Target, a hemerythrin-like domain-containing protein from Ancylomarina: MEFSYQAPEKKVETIETYKSWDLDKLMAYIEKQYHQKIKTDINELIPPIDKVVRVHGESHPHLPAVRNLFLQLVAELNEHIKKEETIFNLIDDIKVDDNILNFELSSLAGNHLAFESVFENISELTNQFTAPEGACRTYKLVYDLLRTFNEKLNHYRELEHDVLFEKIKK

Starting design, a 66-residue minibinder: MSENFSEEEVEEKMRALAKQIVKVYKKNGGSGDSEQIKLLIKLLELNFDTEQLKEVIDIIEELLDE

Here is the predicted structure of the unmutated complex.
Amino acid sequence: MEFSYQAPEKKVETIETYKSWDLDKLMAYIEKQYHQKIKTDINELIPPIDKVVRVHGESHPHLPAVRNLFLQLVAELNEHIKKEETIFNLIDDIKVDDNILNFELSSLAGNHLAFESVFENISELTNQFTAPEGACRTYKLVYDLLRTFNEKLNHYRELEHDVLFEKIKK
Amino acid sequence: MSENFSEEEVEEKMRALAKQIVKVYKKNGGSGDSEQIKLLIKLLELNFDTEQLKEVIDIIEELLDE
């Protein structure tokens, strides 16, 4: 008889759970679980990306292109987060005119499409985040971190598009 | 960055934000010294470059003269 070990069940947040939250709770969740963690992940990604470009960039010329695309994404994410947190603070304080909300939400949604497009280019350049045979530890780490970061951005986009923006429009 | 929007869309956005600022300014008894106004100014800065901000200020002045 084989013993089947089941890890303790962790509560996984679903779209239905997010939809049940009031707007204030959802905004605080996004700041803590996405904005703050995205900034931390960026800071953890830059040094190993710089290293693999320095060590391998001449023989792997796609790596400088990956770094440039990632830095472009970082700048755009920082601007997106600044605007979004400003909107969060405004919504807490005043009744923002619907025309302004529509313009700003359209802009924020467009940012997510741009993030997706940049990561599609990174995914293509990295052969779907697959390190070459015999790649060193740092090379493999960078690809794993990029893949995981992309997954987080996809969840962030879905949460905002499917839940946050709909709650703000109400 | 904002040059990727149509001229009409940019003007519409400028006027909407100017109207919101004037509305809050008047609600505060004609005071620009509030946290709400500071947040709206920050949002303007996140949306518009220096030349566009000058245009928004002109629109605000027009709305205040009405």

The site is a mostly helical stretch of the target, interrupted by a loop from Ile94 to Asp97. It offers the hydrophobic side chains of Leu90, Ile94, Ile100 and Phe103, with charged residues such as Lys82, Lys83 and Glu104 alongside. All structures and binding effects described here come from computation, and none has been measured.

The binder starts with two helices against this surface. On the first, its Glu12 and Lys13 lie against target Phe103 and its Leu17 against Ile100, while its Gln20 touches Ile94 and Ile100 and hydrogen bonds to the backbone of Asp97. On the second, binder Gln36 meets target Ile94, and binder Leu39, Leu40 and Leu43 gather around target Leu90. Further along, binder Lys42 rests on target Thr86, binder Leu46 lies across target Lys82 and Lys83, and binder Asn47 hydrogen bonds to target Lys83 and Glu104. Every mutation is in the binder, and each mutant is built on and compared with the baseline, the best design so far.

E35D leaves the modelled interaction about where it was. Binder Glu35, on the second helix, has no lasting contact with the target, and neither does the aspartate that replaces it. The mutation keeps the charge and shortens a side chain that the interface does not appear to use. The starting design remains the baseline.

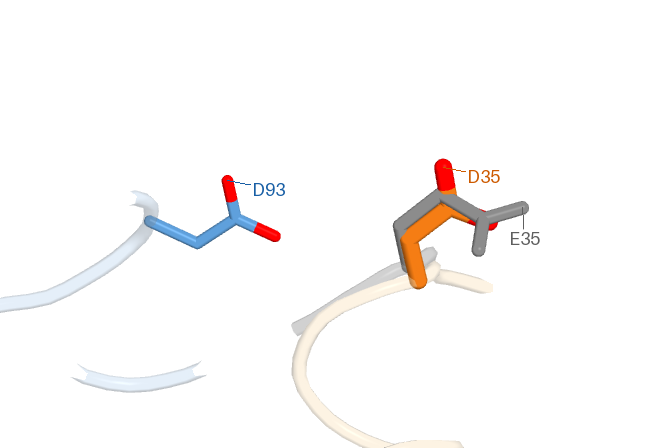
E35D is shown with target Asp93, with the old side chain in gray, the new one in orange and target residues in blue, as in all the close-ups. Only one of the repeated predictions is pictured each time, with dashes for its possible hydrogen bonds; only those that persist from model to model count as bonds in the text.

L43Y is expected to hurt badly. Binder Leu43 sits on the second helix, against target Leu90 and Glu104. With tyrosine here, the binder can no longer be placed on the target with confidence, so there are no reliable new contacts to read. A plausible explanation is that a long, rigid ring with a polar tip does not fit a space that suits leucine. The mutant is dropped.

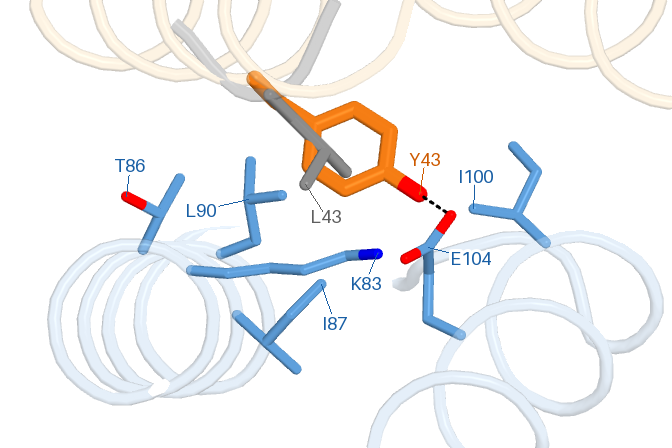
L43Y is shown among target Lys83, Thr86, Ile87, Leu90, Ile100 and Glu104.

With Q36D, L39M and K42P together, the modelled interaction gets much weaker. All three lie on the second helix. Binder Asp36 still touches target Ile94, as the glutamine did. At binder position 39, methionine keeps the contact with target Leu90 but trades Asn89 for Asp93. Binder Pro42 only grazes target Thr86, where the lysine had rested, and a new salt bridge from binder Lys23 to target Asp97 does not make up the loss. Proline lacks the backbone NH that a helix relies on, which makes it a natural suspect, but Asp36 also brings a negative charge near target Asp93. The effects cannot be separated, and none of the three is kept.

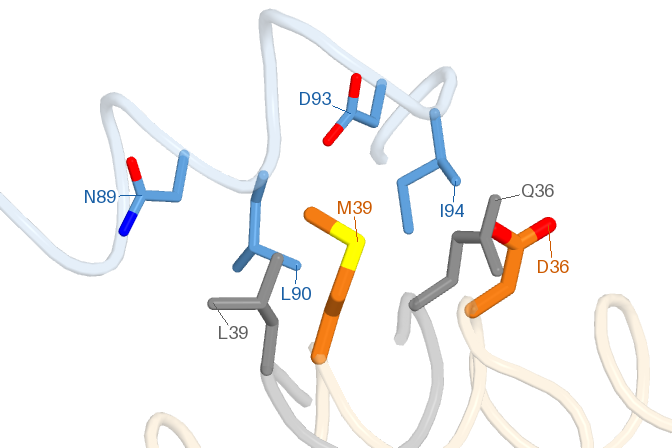
L39M and Q36D are shown with target Asn89, Leu90, Asp93 and Ile94.

A16M weakens the modelled interaction. Binder Ala16, on the first helix, only brushes target Ile100, whereas methionine reaches Asn99, Ile100 and Phe103. The added contact looks attractive and does not explain the result. Perhaps the helix lies so close to the target here that a long side chain disturbs the fit of its neighbours. Alanine stays.

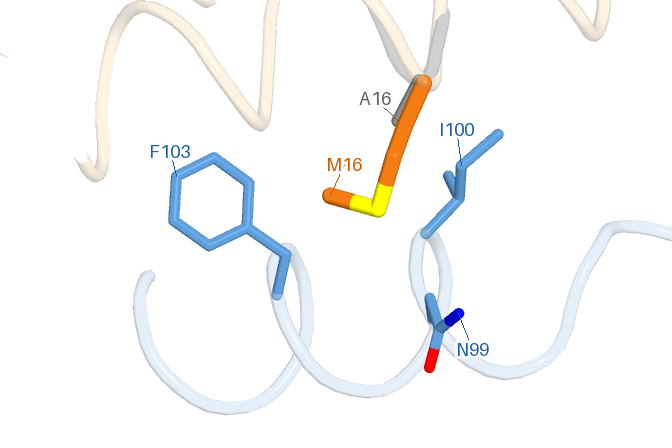
A16M is shown with target Asn99, Ile100 and Phe103.

K13Y is expected to help. Binder Lys13, on the first helix, touches target Phe103 but holds its positive charge close to that of target Lys83. Tyrosine removes this pairing, lies against target Ile100, Phe103 and Glu104, and hydrogen bonds to Glu104. Binder Phe5, in the N-terminal loop, also settles onto target Ser106 and Ser107. Relief of the repulsion and a better match to a mixed hydrophobic and polar surface probably both contribute. This mutant becomes the baseline.

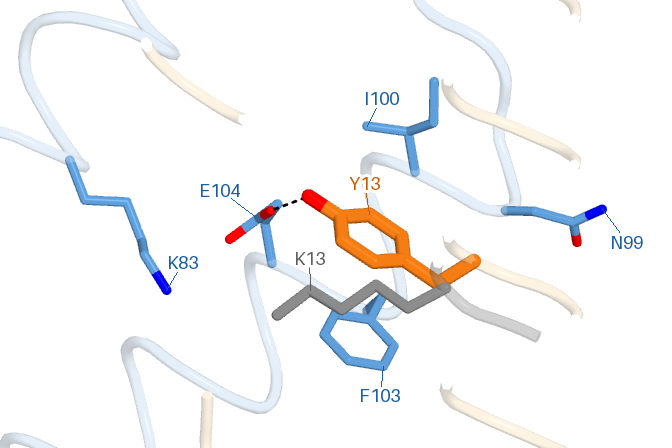
K13Y is shown with target Lys83, Asn99, Ile100, Phe103 and Glu104.

E35D, now on the Tyr13 baseline, makes no appreciable predicted difference. In this model binder Glu35 just reaches target Asp93, and the shorter aspartate loses that touch. Separating two acids might seem useful, but the encounter is apparently too marginal to matter. The mutation is not kept.

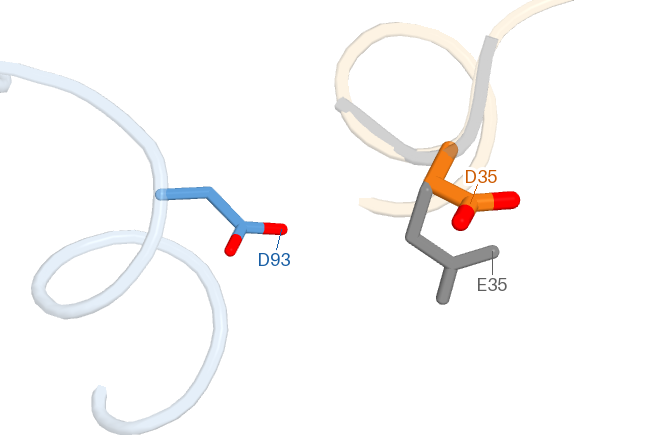
E35D on the Tyr13 baseline is shown with target Asp93.

For E35H, the modelled interaction holds steady. Histidine skims target Asp93 much as the glutamate did. Removing the negative charge brings no evident benefit, which fits a position on the rim of the interface, where water can screen charges. The baseline keeps Glu35.

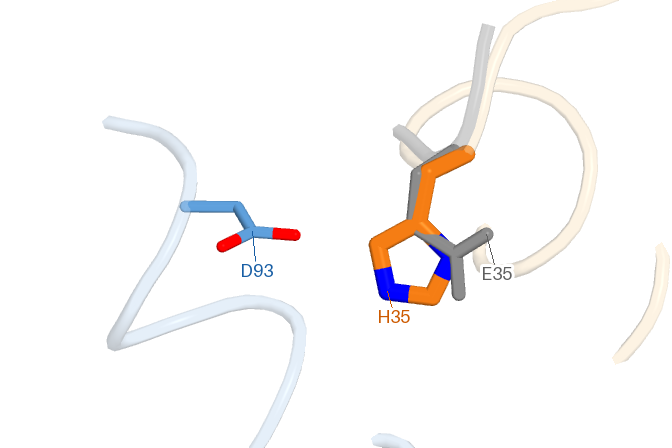
E35H is shown with target Asp93.

The modelled interaction gets stronger with Y13Q. Glutamine keeps the contact with target Phe103, gives up the tyrosine's contacts with Ile100 and Glu104, and hydrogen bonds to the backbone of target Asn99. Nearby, binder Ala16 now rests on target Ile100, while binder Leu43 loses a contact with target Thr86. Neither an aromatic ring nor a bond to Glu104 is therefore essential at position 13. The slimmer side chain may let the first helix sit more snugly while still finding a polar partner. Gln13 is carried forward.

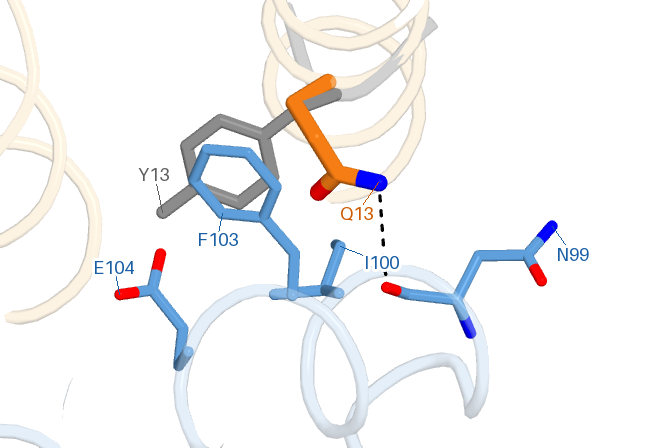
Y13Q is shown with target Asn99, Ile100, Phe103 and Glu104.

M1S, Q13H and L39N in combination are expected to help. Binder residue 1 stays clear of the target as either methionine or serine. Binder His13 exchanges the glutamine's bond to the target Asn99 backbone for one to Glu104, and lies against Ile100, Phe103 and Glu104, recovering the tyrosine's contacts with a smaller ring. Binder Asn39 keeps the leucine's contact with target Leu90 but not the one with Asn89, and binder Val24 gains a contact with target Ile94. Histidine is an appealing explanation, since it combines a flat face with hydrogen bonding, but no mutant isolates it. All three mutations enter the baseline.

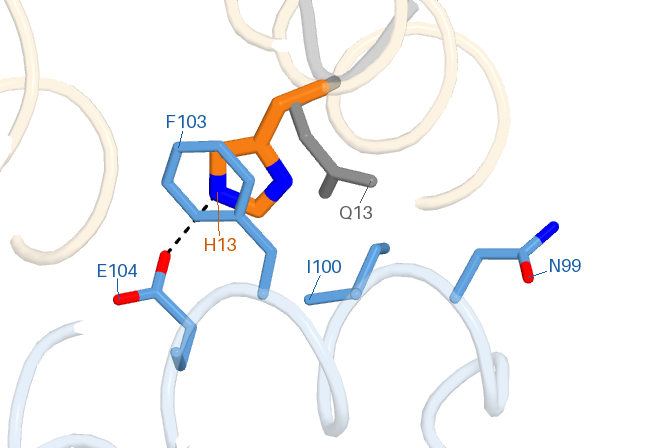
Q13H is shown with target Asn99, Ile100, Phe103 and Glu104.

Combining S1G, H13Y and N47V makes the modelled interaction far weaker. Binder residue 1 still makes no steady contact, and binder Tyr13 has the same partners as the histidine, including the bond to target Glu104. The clearest change is on the second helix, where binder Asn47 had hydrogen bonded to target Lys83 and Glu104, and valine hardly reaches either. Binder Leu43 picks up target Lys83, but binder Ala16 loses target Ile100 and binder Leu40 loses target Ile94. An asparagine amide can both accept a bond from lysine and donate one to glutamate, and valine can do neither. That is a likely cause, although the larger ring at position 13 may share the blame. The baseline stands.

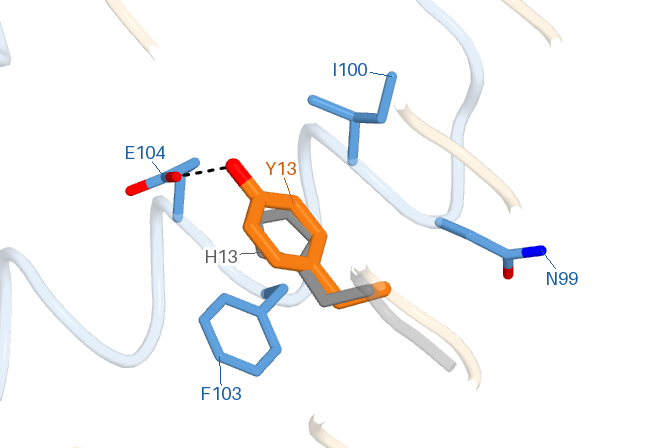
H13Y is shown with target Asn99, Ile100, Phe103 and Glu104.

A16S is expected neither to help nor to hurt. Serine rests on target Ile100 just as binder Ala16 does. Set beside the earlier methionine, this suggests that staying small matters more here than being strictly nonpolar. Alanine is retained.

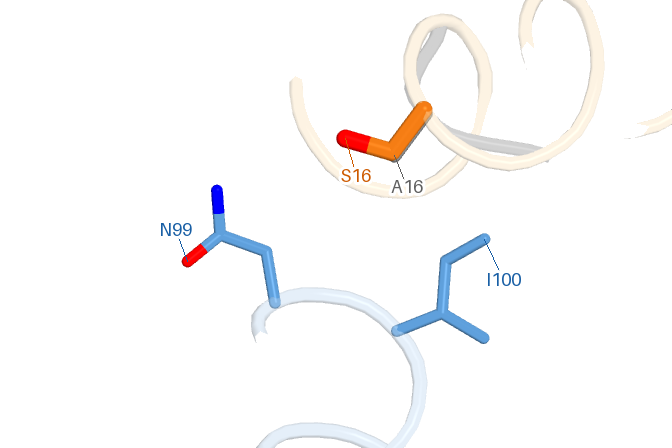
A16S is shown with target Asn99 and Ile100.

E35R leaves the modelled interaction essentially unchanged. Where binder Glu35 only grazed target Asp93, arginine forms a salt bridge with it. An exposed ion pair often gains little, because both partners give up water and a flexible side chain has to hold still, and that may be the case here. Glutamate, aspartate, histidine and arginine have all behaved alike at this position, and Glu35 stays.

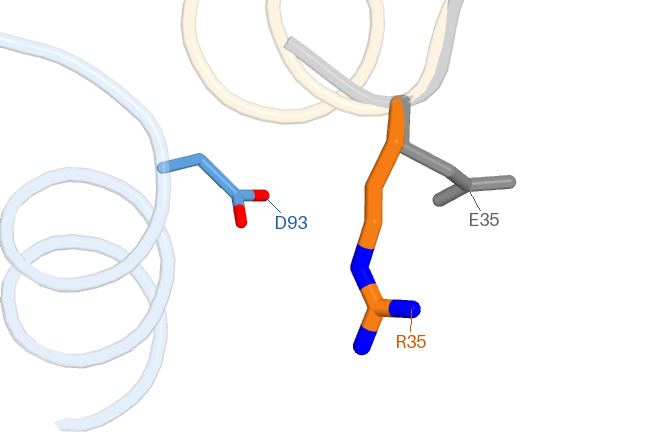
E35R is shown with target Asp93.

S34T has no clear effect on predicted binding. Binder residue 34 lies in the loop leading into the second helix, and neither serine nor threonine engages the target. A contact appears elsewhere, between binder Glu3 and target Gly110, without any evident benefit. The mutation is not carried forward.

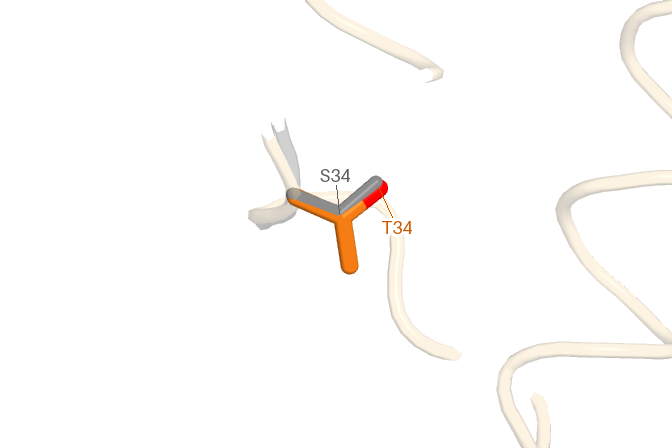
S34T is shown with no target residue near enough to draw.

With I41V, the modelled interaction is much the same. Binder Ile41 is on the second helix but makes no regular contact with the target, and nor does valine. The helix seems to tolerate losing one carbon away from the binding face. The baseline is unchanged.

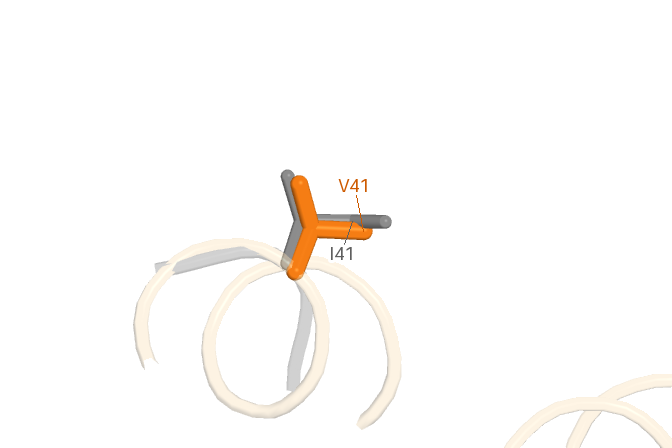
I41V is shown with no target residue within drawing range.

S1D, F5L and Q36H together are expected to hurt considerably. Binder residue 1 remains out of contact. Binder Phe5 had spread across target Phe103, Ser106 and Ser107, whereas leucine reaches only Phe103. Binder Gln36 had touched target Asp93 and Ile94, and histidine keeps only Asp93. Binder Gln20 and Val24 lose target Ile94 as well. The interface thus shrinks both at the serines and around a hydrophobic loop residue, and either loss could account for the result. The mutant is set aside.

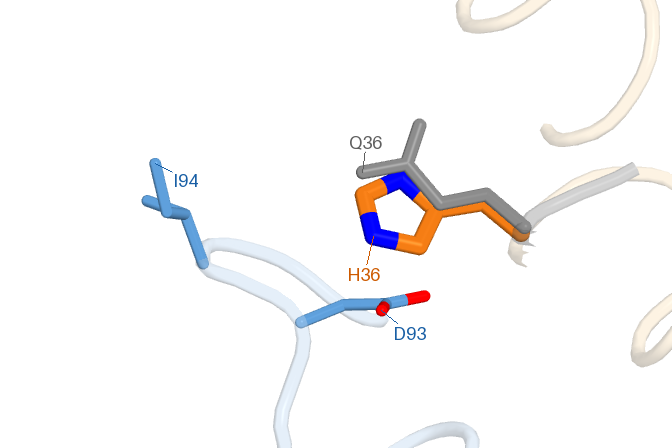
Q36H is shown with target Asp93 and Ile94.

The modelled interaction weakens sharply with H13L, Q20T and Q36M. Binder Leu13 still covers target Ile100 and Phe103, but it loses the histidine's contact with Glu104 and has no polar group to bond elsewhere. Binder Thr20 only brushes target Ile100, giving up the glutamine's contact with Ile94 and its bond to the Asp97 backbone. Binder Met36 moves from target Asp93 and Ile94 to Leu90. In addition, binder Val24 and Leu40 lose target Ile94, and binder Phe5 loses target Ser107. Lost hydrogen bonds and an uncovered Ile94 plausibly add up, though no single mutation can be blamed. None is kept.

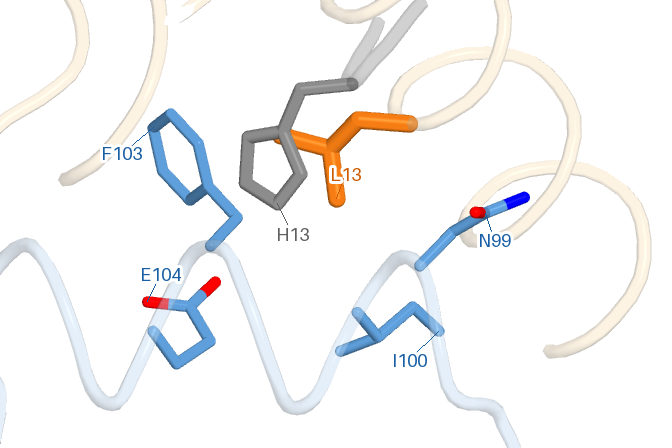
H13L is shown with target Asn99, Ile100, Phe103 and Glu104.

The best design overall carries M1S, K13H and L39N relative to the start. Its interface is modelled with confidence, and its predicted interaction is far stronger than that of the starting design.

Final design: SSENFSEEEVEEHMRALAKQIVKVYKKNGGSGDSEQIKNLIKLLELNFDTEQLKEVIDIIEELLDE

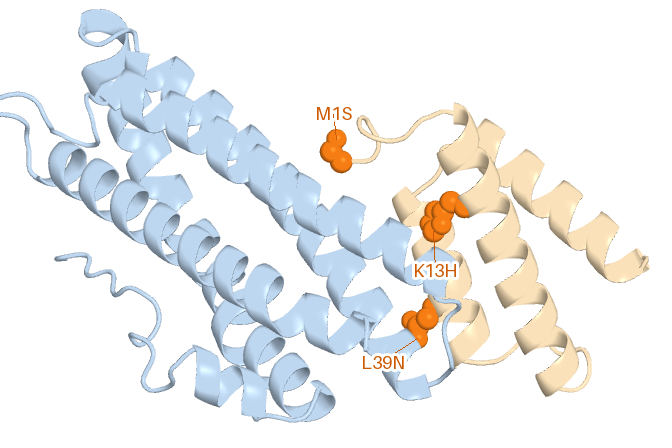
The final complex is shown with the target in pale blue, the binder in pale orange and the side chains that differ from the start as orange spheres.

The predictions favor a binder that covers the target's Leu90, Ile94, Ile100 and Phe103 while giving nearby polar groups a partner. The clearest evidence is at binder position 13, where an uncharged side chain able to hydrogen bond does better than lysine near target Lys83. Glutamine beats tyrosine there, and histidine appears in the best design. Binder position 16 does well with alanine or serine against target Ile100, with Leu17 beside it, and position 43 favors leucine over tyrosine.

Mutants with several changes give less certain support for keeping binder Phe5 across target Phe103, Ser106 and Ser107, binder Gln20 at the target Asp97 backbone, and binder Asn47 between target Lys83 and Glu104. They also favor keeping target Ile94 covered by binder Gln20, Val24, Gln36 and Leu40. Binder Asn39, Lys42 and Leu46 complete the modelled interface, though their individual worth is untested. The predictions argue against extra bulk at positions 16 and 43, against stripping out the hydrogen-bonding side chains, and probably against proline in the second helix. The changes tried at positions 34, 35 and 41 offer no clear predicted gain, even when they add a salt bridge.